User: The feature that stands out on this target is a loop glutamate that both antibody chains touch in the starting model. The target is a halobacterial output domain-containing protein from Mycolicibacterium, and the binder is an antibody Fv.
Target: MDSAVATFTPEAEVTDEGRTYRGRDEITVWLSEAGSEYTYTTEFDHASTVGTAYADVVQHLEGDFPGGVADLHYRFTLDGELISRLVIEP
Starting design: VH: QVQLQQPGTELVKPGASVKLSCKASGYNFTNHDMHWVKQRPGQGLEWIGHILPISDSTNYNEKFKRMATLTVDKSSSTAYMQLSSLTSEDSAVYYCARPLRHRRNPGDYWGQGTSVTVSS VL: EIQMTQTTSSLSASLGDRVTISCRASQDIYKYLNWYQQKPDGTVKLLIYYASSLQSGVPSRFSGSGSGTDYSLTISNLEQEDIATYFCQQRSNDPLTFGGGTKLEIK
What holds them together at the start?

Advisor: That glutamate is target Glu17. In VH, His102 and Arg103 of CDR-H3 reach it; in VL, Tyr32 and Arg91 do, with both arginines forming salt bridges. Elsewhere, VH Asp33 pairs with target Arg19, and CDR-H2 lies against target Glu26 and Val29. Residues are numbered sequentially along each chain. Structures and outcomes alike are computed, not measured: each effect comes from comparing how a structure prediction model scores the interfaces.

User: Take CDR-H3 of VH first. What happens with phenylalanine in place of Arg104 and arginine in place of Gly107?

Advisor: Predicted binding is far stronger, so both substitutions are carried forward in a new incumbent. Arg104 had only slight contact with the target, whereas Phe104 rests against Tyr38, Tyr40, Leu61 and Phe65. Gly107 had no steady contact, and Arg107 forms a salt bridge with Glu37. An aromatic side chain probably suits that largely nonpolar patch, but the pose also shifts, and the two effects can't be separated.

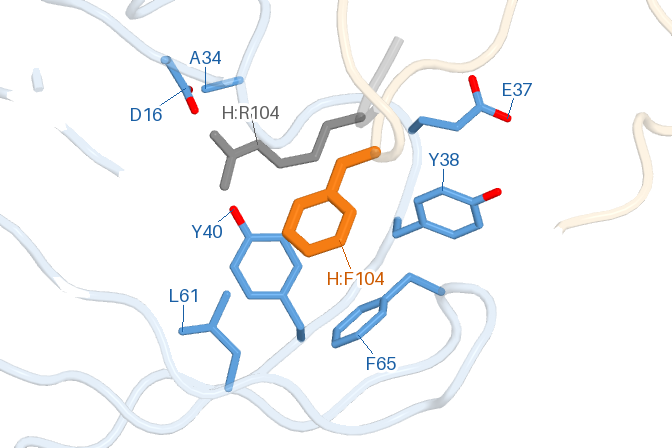
VH phenylalanine (orange) in place of Arg104 (gray), with target residues including Tyr38, Tyr40, Leu61 and Phe65 in blue. In every panel, a dashed line is a polar contact in that particular model; some don't hold up in repeat predictions, and the text doesn't count them.

User: Now try leucine in place of VH Phe104, glycine in place of VH Pro106, and lysine in place of VL Arg91.

Advisor: This variant scores far below the incumbent, which stays. Phe104 had its aromatic patch, Pro106 touched Glu37 and Tyr38, and Arg91 held its salt bridge with Glu17. The model places none of the three replacements reliably, so the contacts can't say which substitution does the harm.

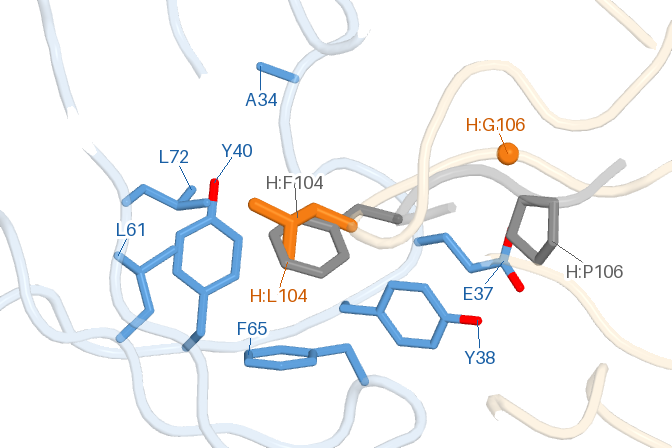
VH leucine in place of Phe104 and glycine in place of Pro106, near target Glu37, Tyr38, Tyr40, Leu61 and Phe65.

User: What about methionine in place of VH Phe104, with aspartate in place of VL Tyr32 in CDR-L1?

Advisor: Predicted affinity falls, and neither substitution is kept. Met104 still touches Tyr40 and Phe65 and makes backbone hydrogen bonds to Ser36 and Glu37, but it loses Tyr38 and Leu61. Asp32 has no steady contact where Tyr32 met Glu17, and the nearby Arg91 salt bridge with Glu17 disappears. One plausible factor is a new negative charge placed close to a glutamate.

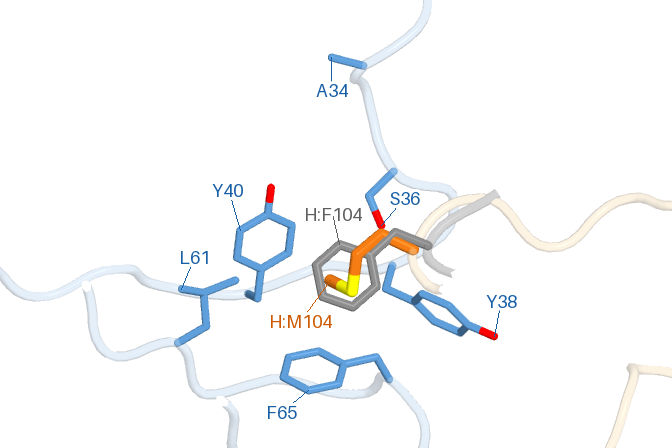
VH methionine in place of Phe104, near target Ser36, Tyr38, Tyr40, Leu61 and Phe65.

User: Suppose the incumbent takes tyrosine in place of VH Asn31 in CDR-H1, arginine in place of VH Phe104, and proline in place of VL Arg91.

Advisor: A large predicted loss follows, and the incumbent is unchanged. Before, Asn31 touched Val29, Phe104 filled its patch, and Arg91 paired with Glu17. The new side chains have no trustworthy placement. Proline carries no charge to pair with Glu17, which may contribute, but the blame can't be divided.

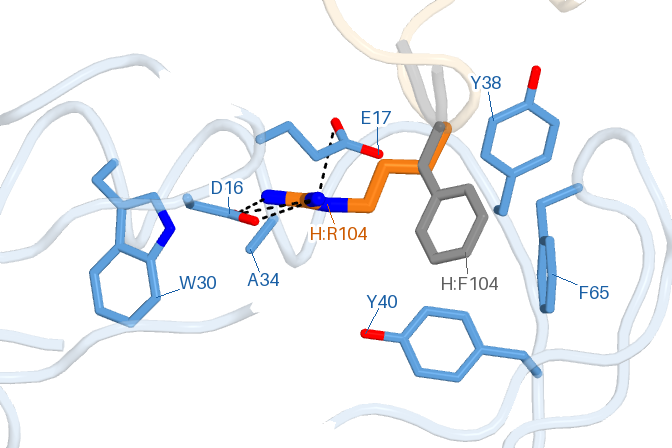
VH arginine in place of Phe104, near target Asp16, Glu17, Tyr38, Tyr40 and Phe65.

User: Next, two CDR-H3 substitutions in VH: lysine in place of Arg101 and arginine in place of Pro106.

Advisor: Predicted binding is much weaker, so both are dropped. That is hard to read from the contacts. Arg101 had made only light contact, and Lys101 gains a hydrogen bond to Tyr21. Arg106 keeps Glu37 and Tyr38 and adds a salt bridge with Asp64. Yet the pose shifts, Phe104 leaves Leu61, and Arg103 no longer lies against Glu17. New polar contacts do not guarantee a better prediction.

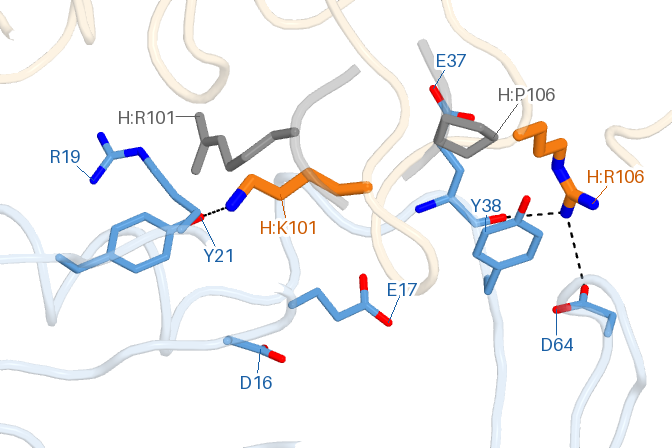
VH lysine in place of Arg101 and arginine in place of Pro106, near target Glu17, Tyr21, Glu37, Tyr38 and Asp64.

User: And lysine in place of VH Asn31, arginine in place of VH Phe104, and lysine in place of VH Arg107?

Advisor: The variant scores far below the incumbent, and nothing carries over. Lys31 keeps Val29 and gains a hydrogen bond to Ser32. Arg104 forms salt bridges with Asp16 and Glu17 but loses Tyr38 and Phe65. Lys107 still touches Glu37 without the salt bridge, and VL Arg91 loses its own with Glu17. A charged side chain is probably a poor match for the patch phenylalanine occupied.

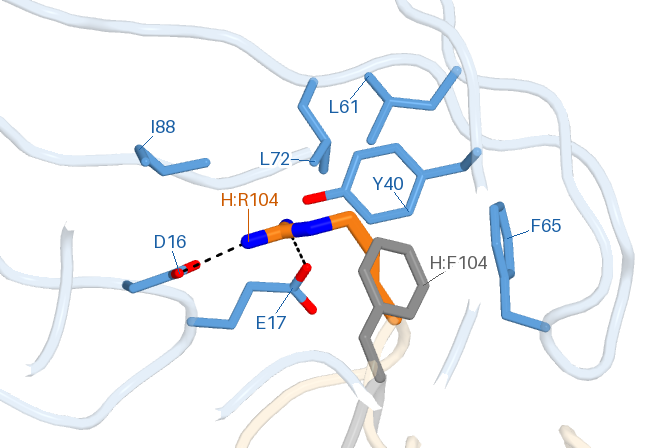
VH arginine in place of Phe104, near target Asp16, Glu17, Tyr40, Leu61 and Phe65.

User: Consider tyrosine in place of VH Asn31 again, now with phenylalanine in place of VH Leu52 in CDR-H2.

Advisor: Here predicted affinity rises, and both substitutions join the incumbent. Tyr31 touches Val29, as Asn31 did. Leu52 met only Glu26, while Phe52 reaches Tyr21, Glu26 and Val29, and neighboring Ile54 also gains contact with Glu26. The larger aromatic side chain likely helps by covering more of the target, though Tyr31 may share the credit.

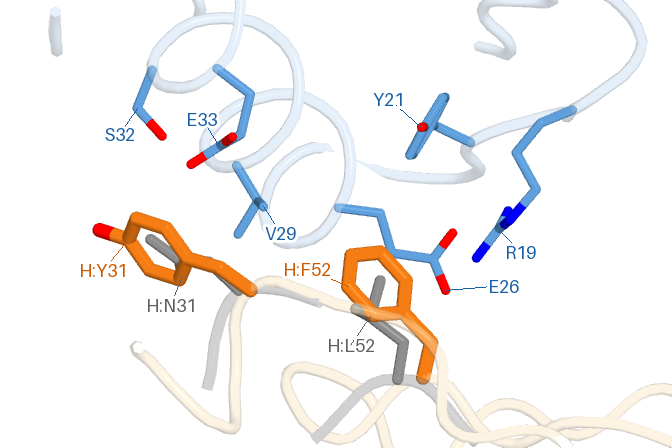
VH phenylalanine in place of Leu52 and tyrosine in place of Asn31, near target Tyr21, Glu26, Val29 and Glu33.

User: How does that design take leucine in place of VH Tyr31, arginine in place of VH His32, and lysine in place of VH His102?

Advisor: It takes them badly: predicted affinity is much lower, and the incumbent stands. Leu31 keeps Val29, and Arg32 gains a salt bridge with Glu33. His102, however, had a hydrogen bond to Asp16 and contact with Glu17; Lys102 turns to Glu33 instead. Arg103 trades its Glu17 salt bridge for one with Asp16. Losing the histidine's contacts may matter, but the three substitutions came together.

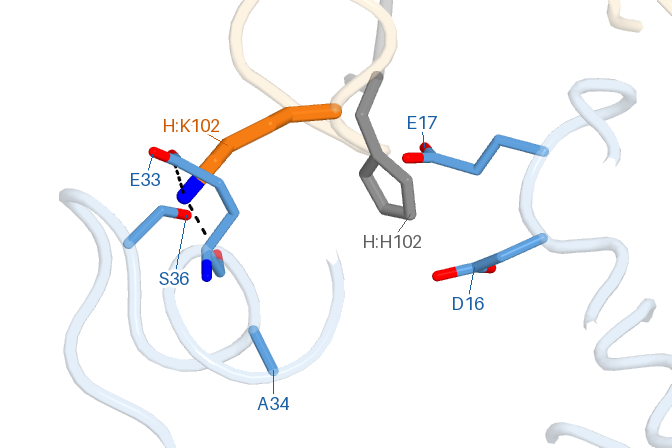
VH lysine in place of His102, near target Asp16, Glu17, Glu33 and Ser36.

User: What of serine in place of VH Tyr31, glutamine in place of VH Arg101, and tryptophan in place of VL Arg91?

Advisor: Predicted binding is weaker, and all three are set aside. Ser31 touches Glu33 rather than Val29. Gln101, like Arg101, makes only light contact. Trp91 grazes Glu17 where Arg91 formed a salt bridge; an uncharged side chain can't replace that pairing, which is one likely cost.

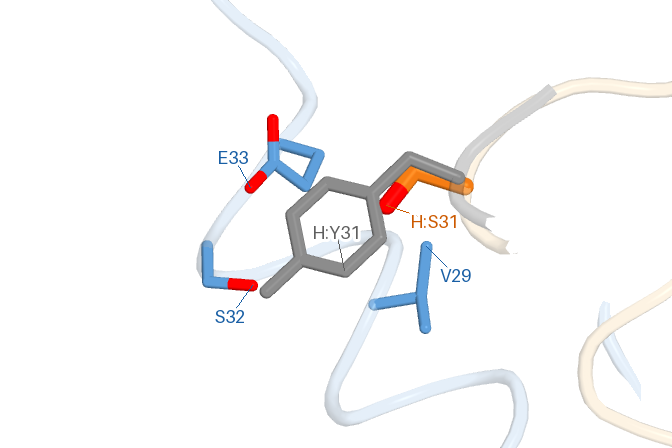
VH serine in place of Tyr31, near target Val29, Ser32 and Glu33.

User: Then leucine in place of VH Phe52, and aspartate in place of VH Arg107?

Advisor: There is a predicted loss, so Phe52 and Arg107 remain. Leu52 touches Glu26 but gives up Tyr21 and Val29. Asp107 puts a negative charge near Glu37, where Arg107 had formed a salt bridge. Repulsion between like charges probably contributes, but its share can't be separated from that of Leu52.

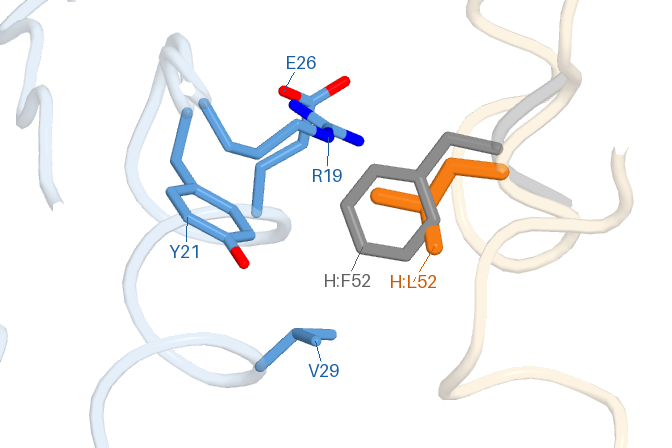
VH leucine in place of Phe52, near target Arg19, Tyr21, Glu26 and Val29.

User: Two quieter positions: valine in place of VH His32, and leucine in place of VL Ser92 in CDR-L3.

Advisor: The variant scores below the incumbent, which is retained. His32 had only a light touch on Glu33, and Val32 has no steady contact. Position 92 makes the same faint contact with Gly18 either way. These contacts don't explain the drop.

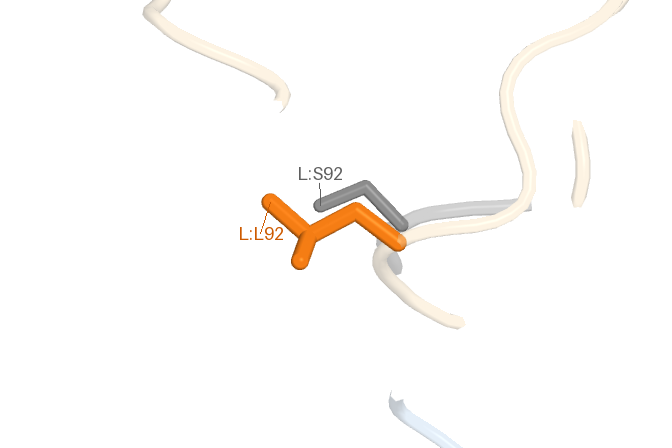
VL leucine in place of Ser92, with no target residue close enough to be drawn.

User: Would tyrosine in place of VH Phe52 work, together with arginine in place of VH His102?

Advisor: Predicted affinity falls sharply, and neither is adopted. Tyr52 keeps Tyr21 and Glu26 but loses Val29. Arg102 forms a salt bridge with Asp16 but no longer meets Glu17. Phe104 also loses Tyr38, and VL Arg91 its salt bridge with Glu17. A second arginine near Glu17 may disturb the first, though that is only an inference.

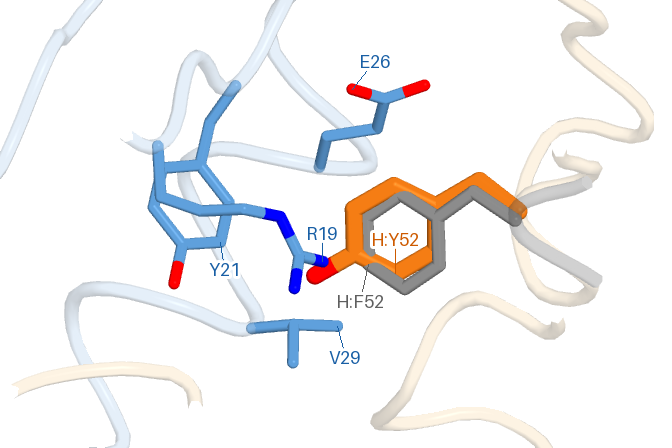
VH tyrosine in place of Phe52, near target Arg19, Tyr21, Glu26 and Val29.

User: Turning to VL alone: lysine in place of Gln55, alanine in place of Ser92, and isoleucine in place of Pro95.

Advisor: This brings a predicted gain, and all three enter the incumbent. None gains a notable contact itself: positions 55 and 95 have no steady one, and Ala92 only brushes Gly18, as Ser92 did. But neighboring Asp94 gains a backbone-to-backbone hydrogen bond with Gly18, and its side chain bonds to the backbone of Thr20. The benefit may be indirect, and which substitution brings it is unknown.

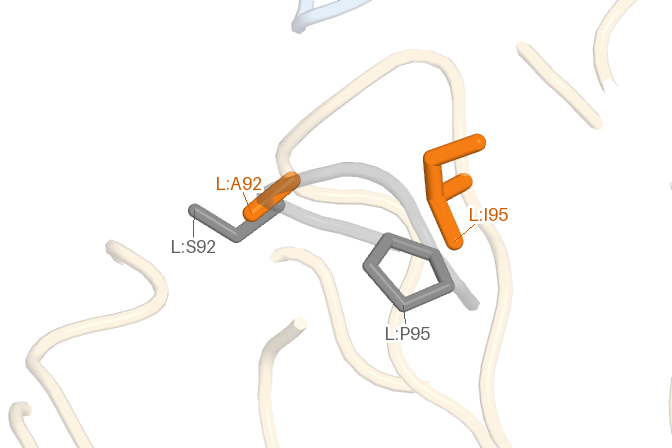
VL alanine in place of Ser92 and isoleucine in place of Pro95, with no target residue close enough to be drawn.

User: From there, alanine in place of VH Phe52, glycine in place of VH Phe104, and glutamine in place of VL Ala92?

Advisor: Predicted binding is far weaker, and the incumbent holds. Ala52 and Gly104 make only slight contact where two phenylalanines had covered much of the site, while Gln92 touches Gly18 as lightly as before. Arg101 and Arg103 gain salt bridges with Glu33 and Asp16, evidently without compensating. The loss of large side chains is the likeliest reason.

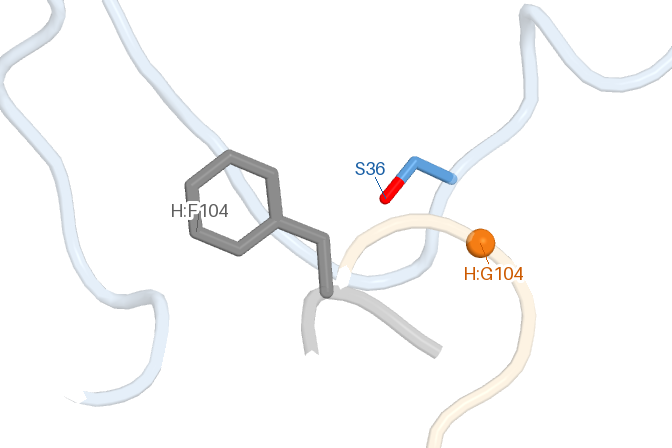
VH glycine in place of Phe104, with the old binder laid onto the new pose and target Ser36 drawn.

User: And asparagine in place of VH Asp33, with tryptophan in place of VH Phe104?

Advisor: The variant scores far below the incumbent, so Asp33 and Phe104 stay. Trp104 keeps the whole patch and even adds Ala70 and Leu72, but loses a backbone hydrogen bond to Ser36. Asn33 only lightly touches Arg19; without a charge, it can't keep Asp33's salt bridge. That may weigh heavily, though tryptophan isn't cleared of blame.

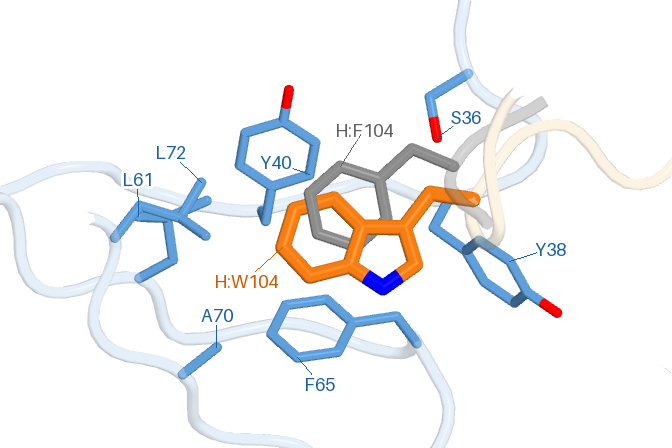
VH tryptophan in place of Phe104, near target Ser36, Tyr38, Tyr40, Leu61, Phe65, Ala70 and Leu72.

User: So which design comes out on top?

Advisor: The best is the incumbent with the three VL substitutions, Lys55, Ala92 and Ile95, on top of VH Tyr31, Phe52, Phe104 and Arg107. Its predicted binding is far stronger than the starting design's.
Best design: VH: QVQLQQPGTELVKPGASVKLSCKASGYNFTYHDMHWVKQRPGQGLEWIGHIFPISDSTNYNEKFKRMATLTVDKSSSTAYMQLSSLTSEDSAVYYCARPLRHRFNPRDYWGQGTSVTVSS VL: EIQMTQTTSSLSASLGDRVTISCRASQDIYKYLNWYQQKPDGTVKLLIYYASSLKSGVPSRFSGSGSGTDYSLTISNLEQEDIATYFCQQRANDILTFGGGTKLEIK

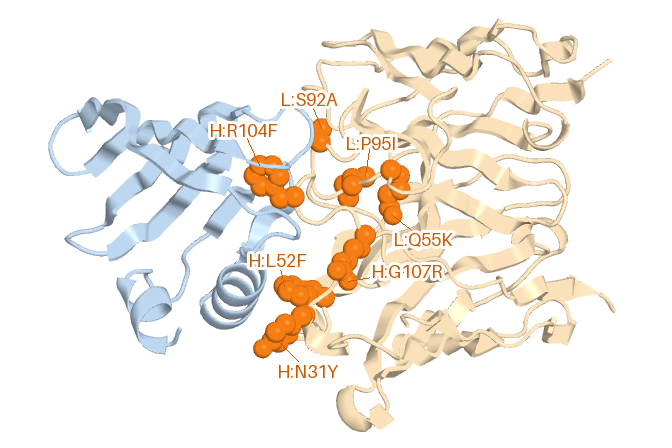
The whole complex, with the target in pale blue, the binder in pale orange, and the side chains that differ from the start as orange spheres.

User: What does this target want from a binder?

Advisor: The predictions favor large aromatic side chains at two VH positions. Phenylalanine at 104 meets Tyr38, Tyr40, Leu61 and Phe65; leucine, methionine, arginine, glycine and tryptophan all appear in losing variants. Phenylalanine at 52 covers Tyr21, Glu26 and Val29; leucine, tyrosine and alanine fare worse in company.

Around them, charges should complement the target's. VH Asp33 pairs with Arg19, VH Arg107 with Glu37, and VH Arg103 and VL Arg91 with Glu17. Variants that put an uncharged residue at 33 or 91, or aspartate at 107, all lose. VH His102, which meets Asp16 and Glu17, also looks worth keeping, since lysine and arginine there both accompany large losses.

What to avoid, then, is charge or lost bulk at 104, negative charge facing Glu17 or Glu37, and trust in a new salt bridge for its own sake. Every variant combined substitutions, so these are leanings of the predictions, and single changes would be needed to separate them.